Side-chain replacements in a minibinder against a gamma-glutamylcyclotransferase family protein

The starting design is a 63-residue helical minibinder set against a gamma-glutamylcyclotransferase family protein from Comamonadaceae. All structures and binding changes here are computed predictions, not laboratory measurements.

Target: MTLLFVYGSLKEGYPNAHVNRGRRLPGEYRTAMPYPMHLVESVLPCLFLAPGKGLPVKGQLFEVDDAALAAMDALERIGEPGGYQRVAIDVVPLDAPERPVQAFVYVQDPALLEREGPHPGPIDEYTPEHAKALRW

Starting design: SGLTSKDHRRIQHLIKIMDILKRRMEDLAAMGGGAEVRRDYREAEALLRKSARKVERIRRAAQ

Backbone model:
Amino acid sequence: MTLLFVYGSLKEGYPNAHVNRGRRLPGEYRTAMPYPMHLVESVLPCLFLAPGKGLPVKGQLFEVDDAALAAMDALERIGEPGGYQRVAIDVVPLDAPERPVQAFVYVQDPALLEREGPHPGPIDEYTPEHAKALRW
Amino acid sequence: SGLTSKDHRRIQHLIKIMDILKRRMEDLAAMGGGAEVRRDYREAEALLRKSARKVERIRRAAQ
């Protein structure tokens, strides 16, 4: 079993929750360090691999087996041109920030932010108001 | 000159957005025809078409 931190469309109650077959651990989590999260194309949240920049990002923590992880890697196009990376970071429970855990997270190259298009951010949480354009 | 790495990243995000919207539109079509359902369908369709046009523009610019 592996720990996965999710912040965007894979969150429980969000557009791609059906792909995430993990078991949600109780509570809310955030990244221990700041990371930039932006709404790429004004619609879809993306966390960028630039530790120390942006904000601490709120999300959810899941236990996942190999099959669940493979399904989410496929959604995130790991190993394909333009796909995400899966890296290990520290996250903390919001109600117990002294208890960090290491978890995988899907991140994108921060070079994407240097290009055109509105990428609103940084934000600290992907919310139902942000997800309204994709309609749940 | 072909698609850059940044072009590929942008296209993949747009494709993900389009896939979510297609699934939403299928669900709305199955619900039948209240005014709110028709409005939601039209909004999803408009964003899908906008996203598809962006992908086409990126690919065309790379030719």

Helix 1 supplies most of the interface. Its R9 and H13 lie against target Q108, its I17 and I20 cover target V43, L44 and L134, and its R24 reaches target R135. Helix 2 adds salt bridges. Each variant is made from the baseline, the best design so far, and compared with it.

Problem. What does K6->T + H13->R, both in helix 1, do to predicted binding?

Solution. It is greatly reduced, and the binder cannot be placed reliably. K6 pairs with target E114 in the baseline, and H13 rests against target V40, Y84 and Q108. A long, charged arginine may suit that partly nonpolar site poorly, but either replacement could be responsible.

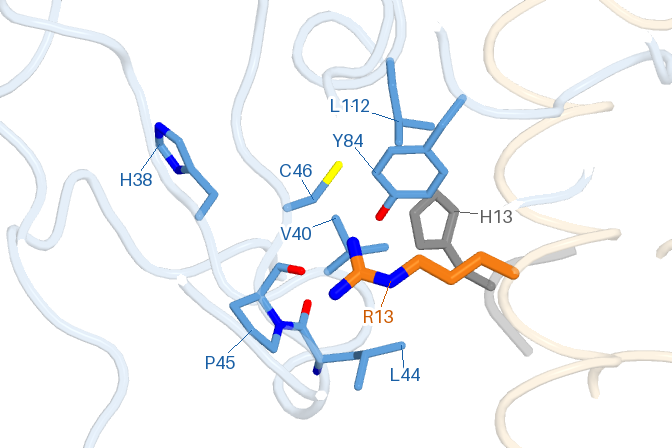
H13->R overlaid on the baseline pose, with the old side chain gray, the new one orange and target residues, including V40 and Y84, blue. Dashes in these pictures mark polar contacts in a single prediction; the text goes by what most predictions agree on, which may be fewer bonds.

Problem. How does R9->K + D40->Y, one replacement in each helix, fare?

Solution. It scores far below the baseline, with no dependable pose. Binder R9 and D40 originally form salt bridges with target D109 and R135, respectively. Lysine keeps its position's charge and tyrosine does not, but their effects cannot be separated.

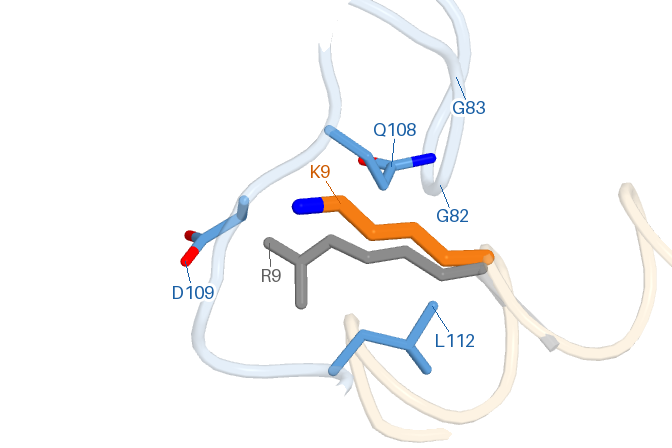
R9->K overlaid on the baseline pose, near target Q108 and D109.

Problem. What follows from T4->I + K16->L, in the opening loop and helix 1?

Solution. Predicted binding is reduced, and the placement becomes uncertain. Binder T4 has no consistent partner, whereas K16 lies against target L44 and pairs with target E76. Losing that salt bridge is a plausible cause.

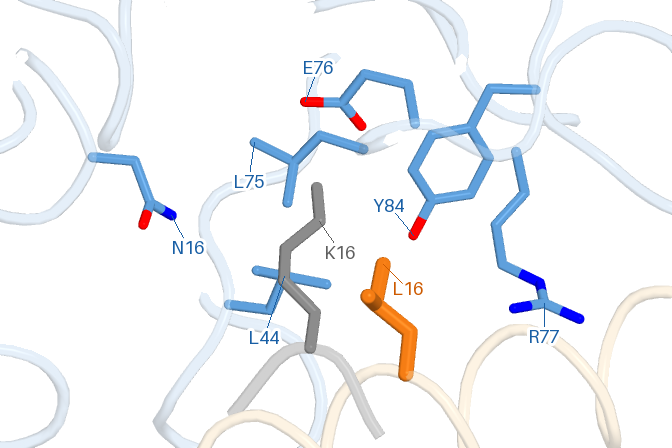
K16->L beside target L44 and E76.

Problem. Where does R9->N + I15->E, both in helix 1, rank?

Solution. It scores far above the baseline and replaces it. The shorter N9 gives up a salt bridge to target D109, but hydrogen-bonds to the target's G82 backbone as well as Q108. E15 forms a salt bridge with target R77, which isoleucine only grazed. This variant alone cannot divide the credit.

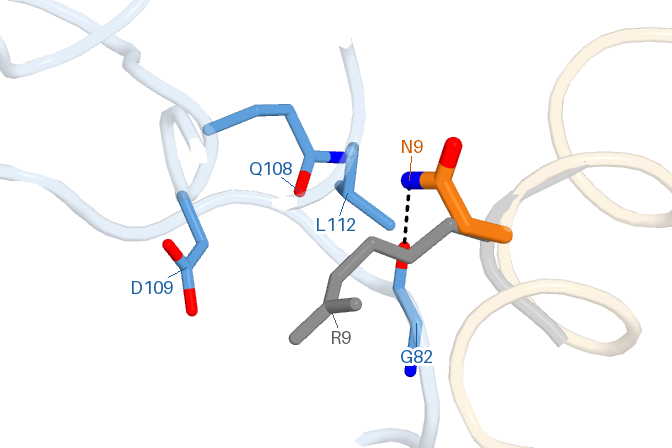
R9->N among target G82, Q108, D109 and L112.

Problem. What is the effect of L14->Y in helix 1?

Solution. The variant is predicted to bind much worse. Tyrosine adds a hydrogen bond to target E41, but binder R10 and I17 lose their packing there, as H13 does against target Y84. The larger ring may unsettle its neighbours.

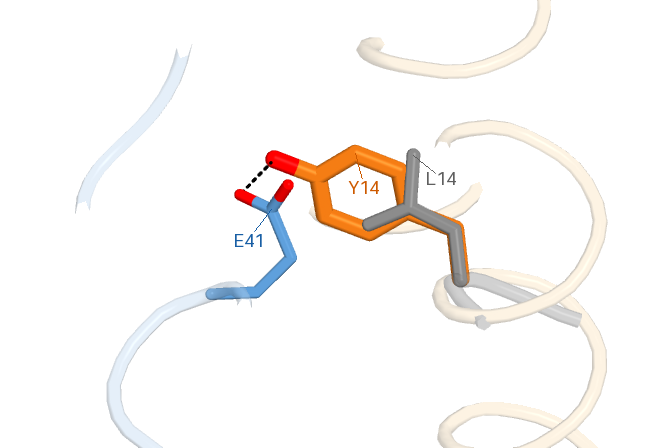
L14->Y next to target E41.

Problem. How does K6->Y, early in helix 1, compare?

Solution. Predicted binding is improved, and Y6 joins the baseline. The ring still lies against target L112 and R115, while the backbone hydrogen bond moves from target A111 to E116. Removing a positive charge beside target R115 probably helps.

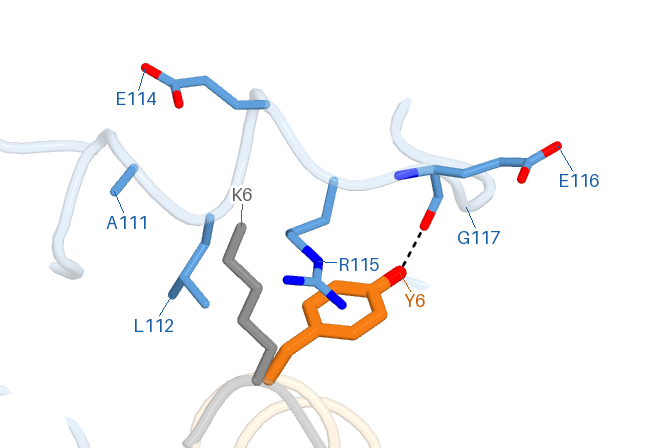
K6->Y with target L112, R115 and E116.

Problem. What happens with R24->A, late in helix 1?

Solution. Predicted binding is sharply reduced, and no reliable pose emerges. Arginine stretches along target R135 and W136 and hydrogen-bonds to the former's backbone. Alanine presumably lacks the reach to secure this end.

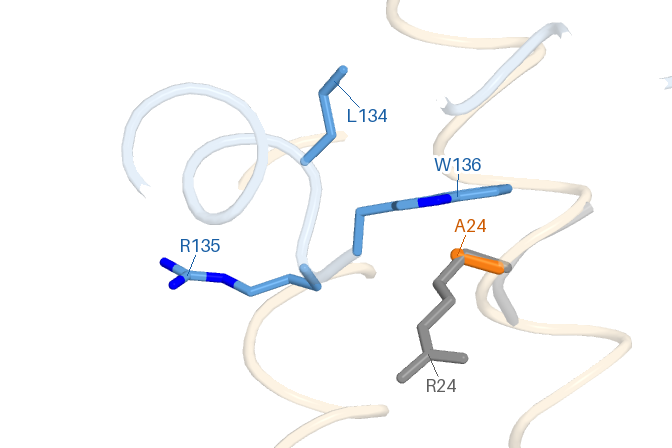
R24->A overlaid on the baseline pose, near target R135 and W136.

Problem. What about R24->K + E43->A, the latter in helix 2?

Solution. Predicted binding is essentially unchanged, so the baseline stays. K24 preserves arginine's contacts and adds a hydrogen bond to the target's A133 backbone, while A43 drops a salt bridge to target R135. Lysine appears an adequate substitute, although opposing effects could cancel.

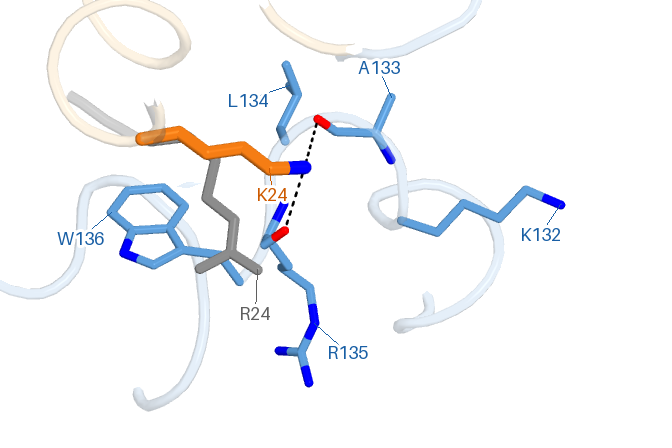
R24->K alongside target A133, R135 and W136.

Problem. How does N9->H in helix 1 score?

Solution. It is about level with the baseline and is not kept. Histidine retains the hydrogen bond to target Q108 and trades the one to target G82 for packing against target V40 and F48, apparently an even exchange.

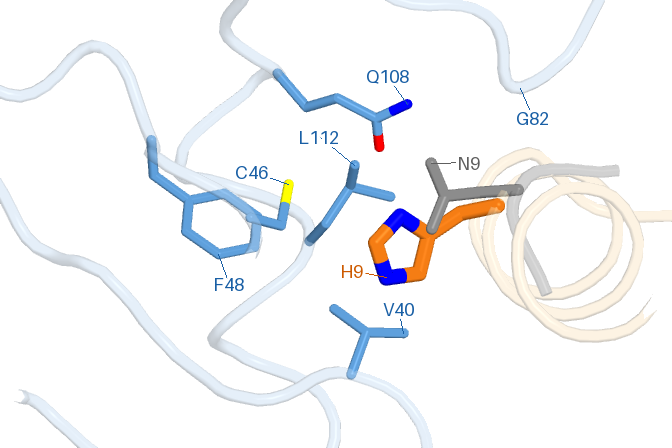
N9->H among target V40, F48, G82 and Q108.

Problem. What does H8->V + E15->Y, both in helix 1, do?

Solution. The variant scores far below the baseline. V8 still touches target P81, but Y15 loses the salt bridge to target R77, and binder Q12 shifts its hydrogen bond from target G82 to R77. Which change matters is unclear.

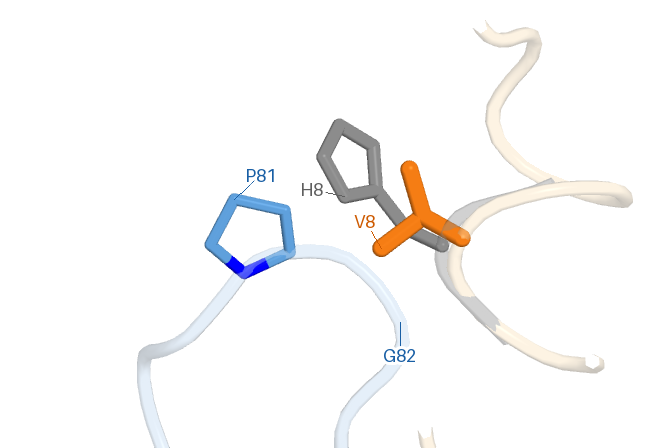
H8->V beside target P81 and G82.

Problem. How does N9->F + H13->F, a turn apart in helix 1, fare?

Solution. It is predicted to bind better and becomes the baseline. F9 settles against target V40, F48, Q108 and L112, and F13 against target V40, L44, C46 and Y84. Both positions give up hydrogen bonds, so fuller coverage of this largely nonpolar patch probably outweighs them. The credit belongs to the pair.

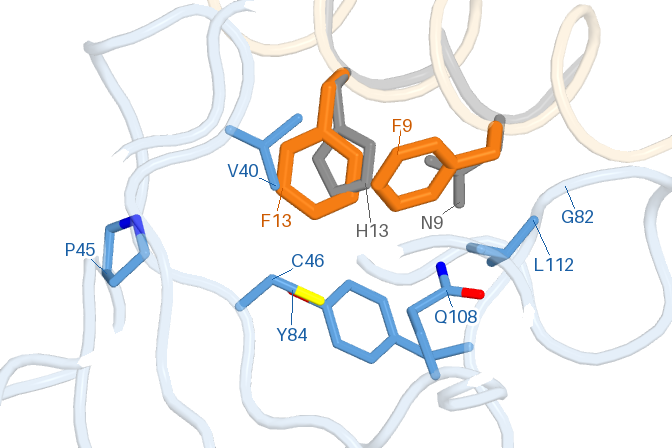
N9->F + H13->F with target V40, C46, Y84 and L112.

Problem. What comes of Q12->D + F13->S, neighbours in helix 1?

Solution. Predicted binding is reduced. D12 exchanges a hydrogen bond to the target's G82 backbone for a salt bridge with target R77, while little S13 scarcely reaches the target. Uncovering the nonpolar patch is the likelier cost, though it is not tested alone.

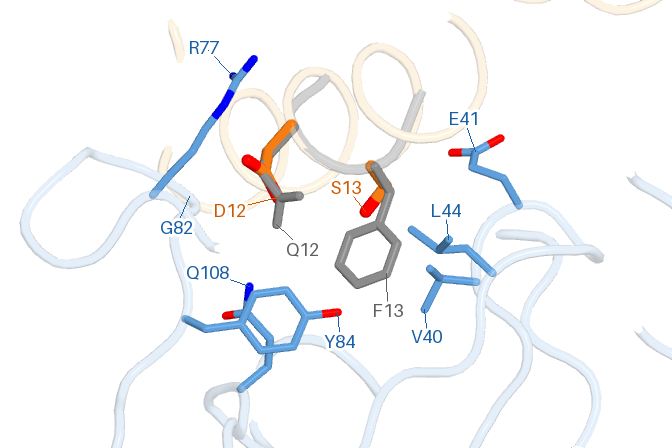
Q12->D + F13->S near target V40, L44, R77 and G82.

Problem. Where does R10->L + I20->E, both in helix 1, rank?

Solution. It falls far below the baseline, without a trustworthy pose. Leucine cannot keep R10's salt bridge to target E41, and glutamate puts a charge where I20 meets target P15, N16, L44, L134 and W136, a mostly nonpolar group. Either could be costly.

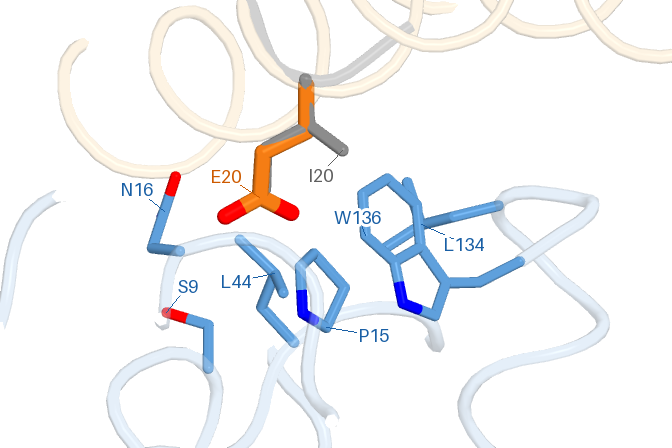
I20->E overlaid on the baseline pose, among target P15, L44, L134 and W136.

Problem. What is the effect of E15->A in helix 1?

Solution. Predicted binding is about unchanged, and E15 stays. The salt bridge to target R77 disappears at little cost. This suggests that R9->N drove the earlier gain, and that losing this bridge does not by itself explain H8->V + E15->Y, although the baselines differ.

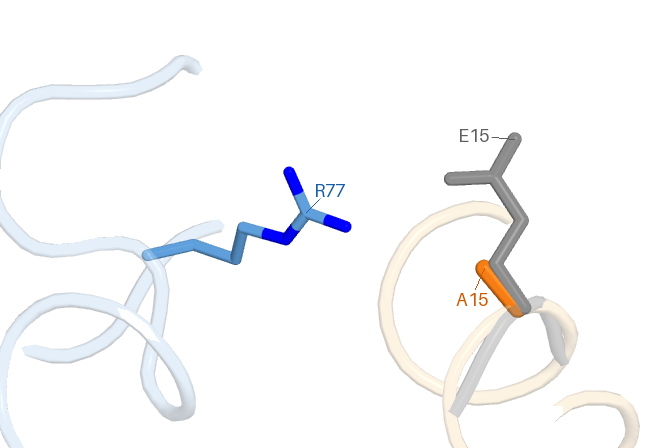
E15->A opposite target R77.

Problem. How does I17->L, midway along helix 1, compare?

Solution. The variant is predicted to bind worse. Leucine keeps contact with target V43 but leaves target E41 and L44 for L134, and binder E43 loses target R135. Since the two side chains match in size, isoleucine's branching probably fits better.

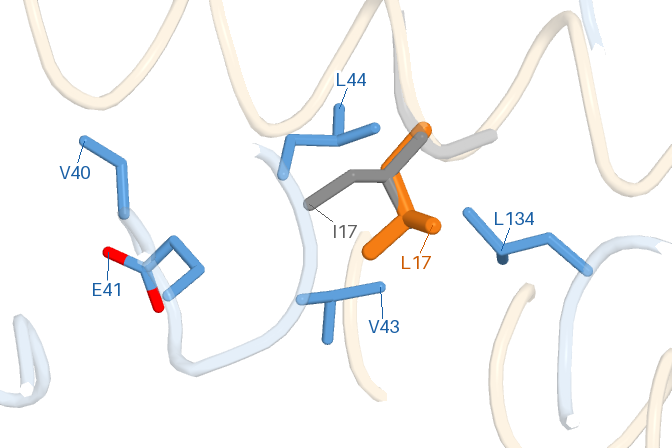
I17->L amid target E41, V43, L44 and L134.

Problem. What happens with L47->Y in helix 2?

Solution. It scores below the baseline. Both side chains only brush the target around V43 and A133, so local contacts offer little explanation. Elsewhere, binder Y6 loses its hydrogen bond to target H119, and binder R24 its packing against target W136.

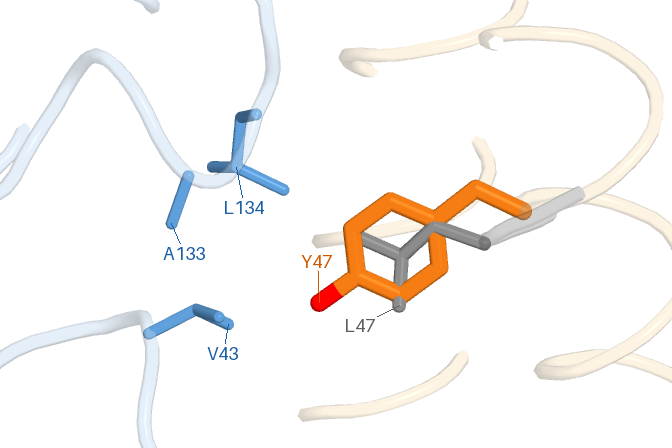
L47->Y near target V43, A133 and L134.

The best design overall carries K6->Y + R9->F + H13->F + I15->E. It scores far above the start and has a confidently predicted interface.

Final design: SGLTSYDHFRIQFLEKIMDILKRRMEDLAAMGGGAEVRRDYREAEALLRKSARKVERIRRAAQ

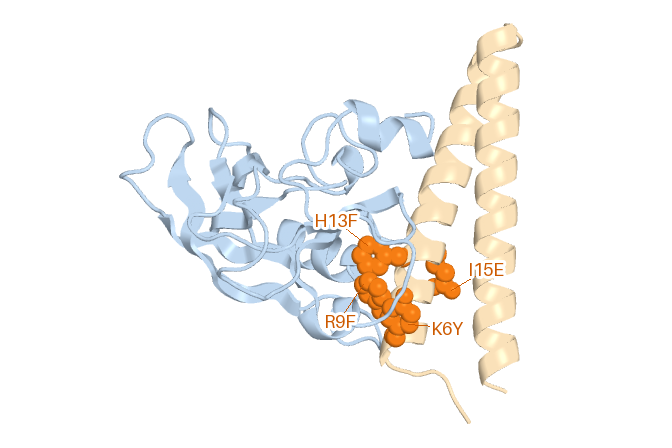
The final complex, with the target pale blue, the binder pale orange and side chains that differ from the start as orange spheres.

Against this target, the predictions favor an interface carried by helix 1. They prefer phenylalanines together at binder positions 9 and 13 over the patch around target V40, tyrosine at 6 beside target R115, and isoleucine at 17. Binder position 24 appears to need a long hydrogen-bond donor, arginine or lysine, for the target's R135 backbone. Paired replacements suggest, less firmly, keeping binder I20 nonpolar and R10 and K16 positive opposite target E41 and E76. The salt bridge from binder E15 looks optional.

The predictions disfavor tyrosine at binder positions 14 and 47, leucine at 17 and alanine at 24, and, more tentatively, a charged or very small side chain at 13.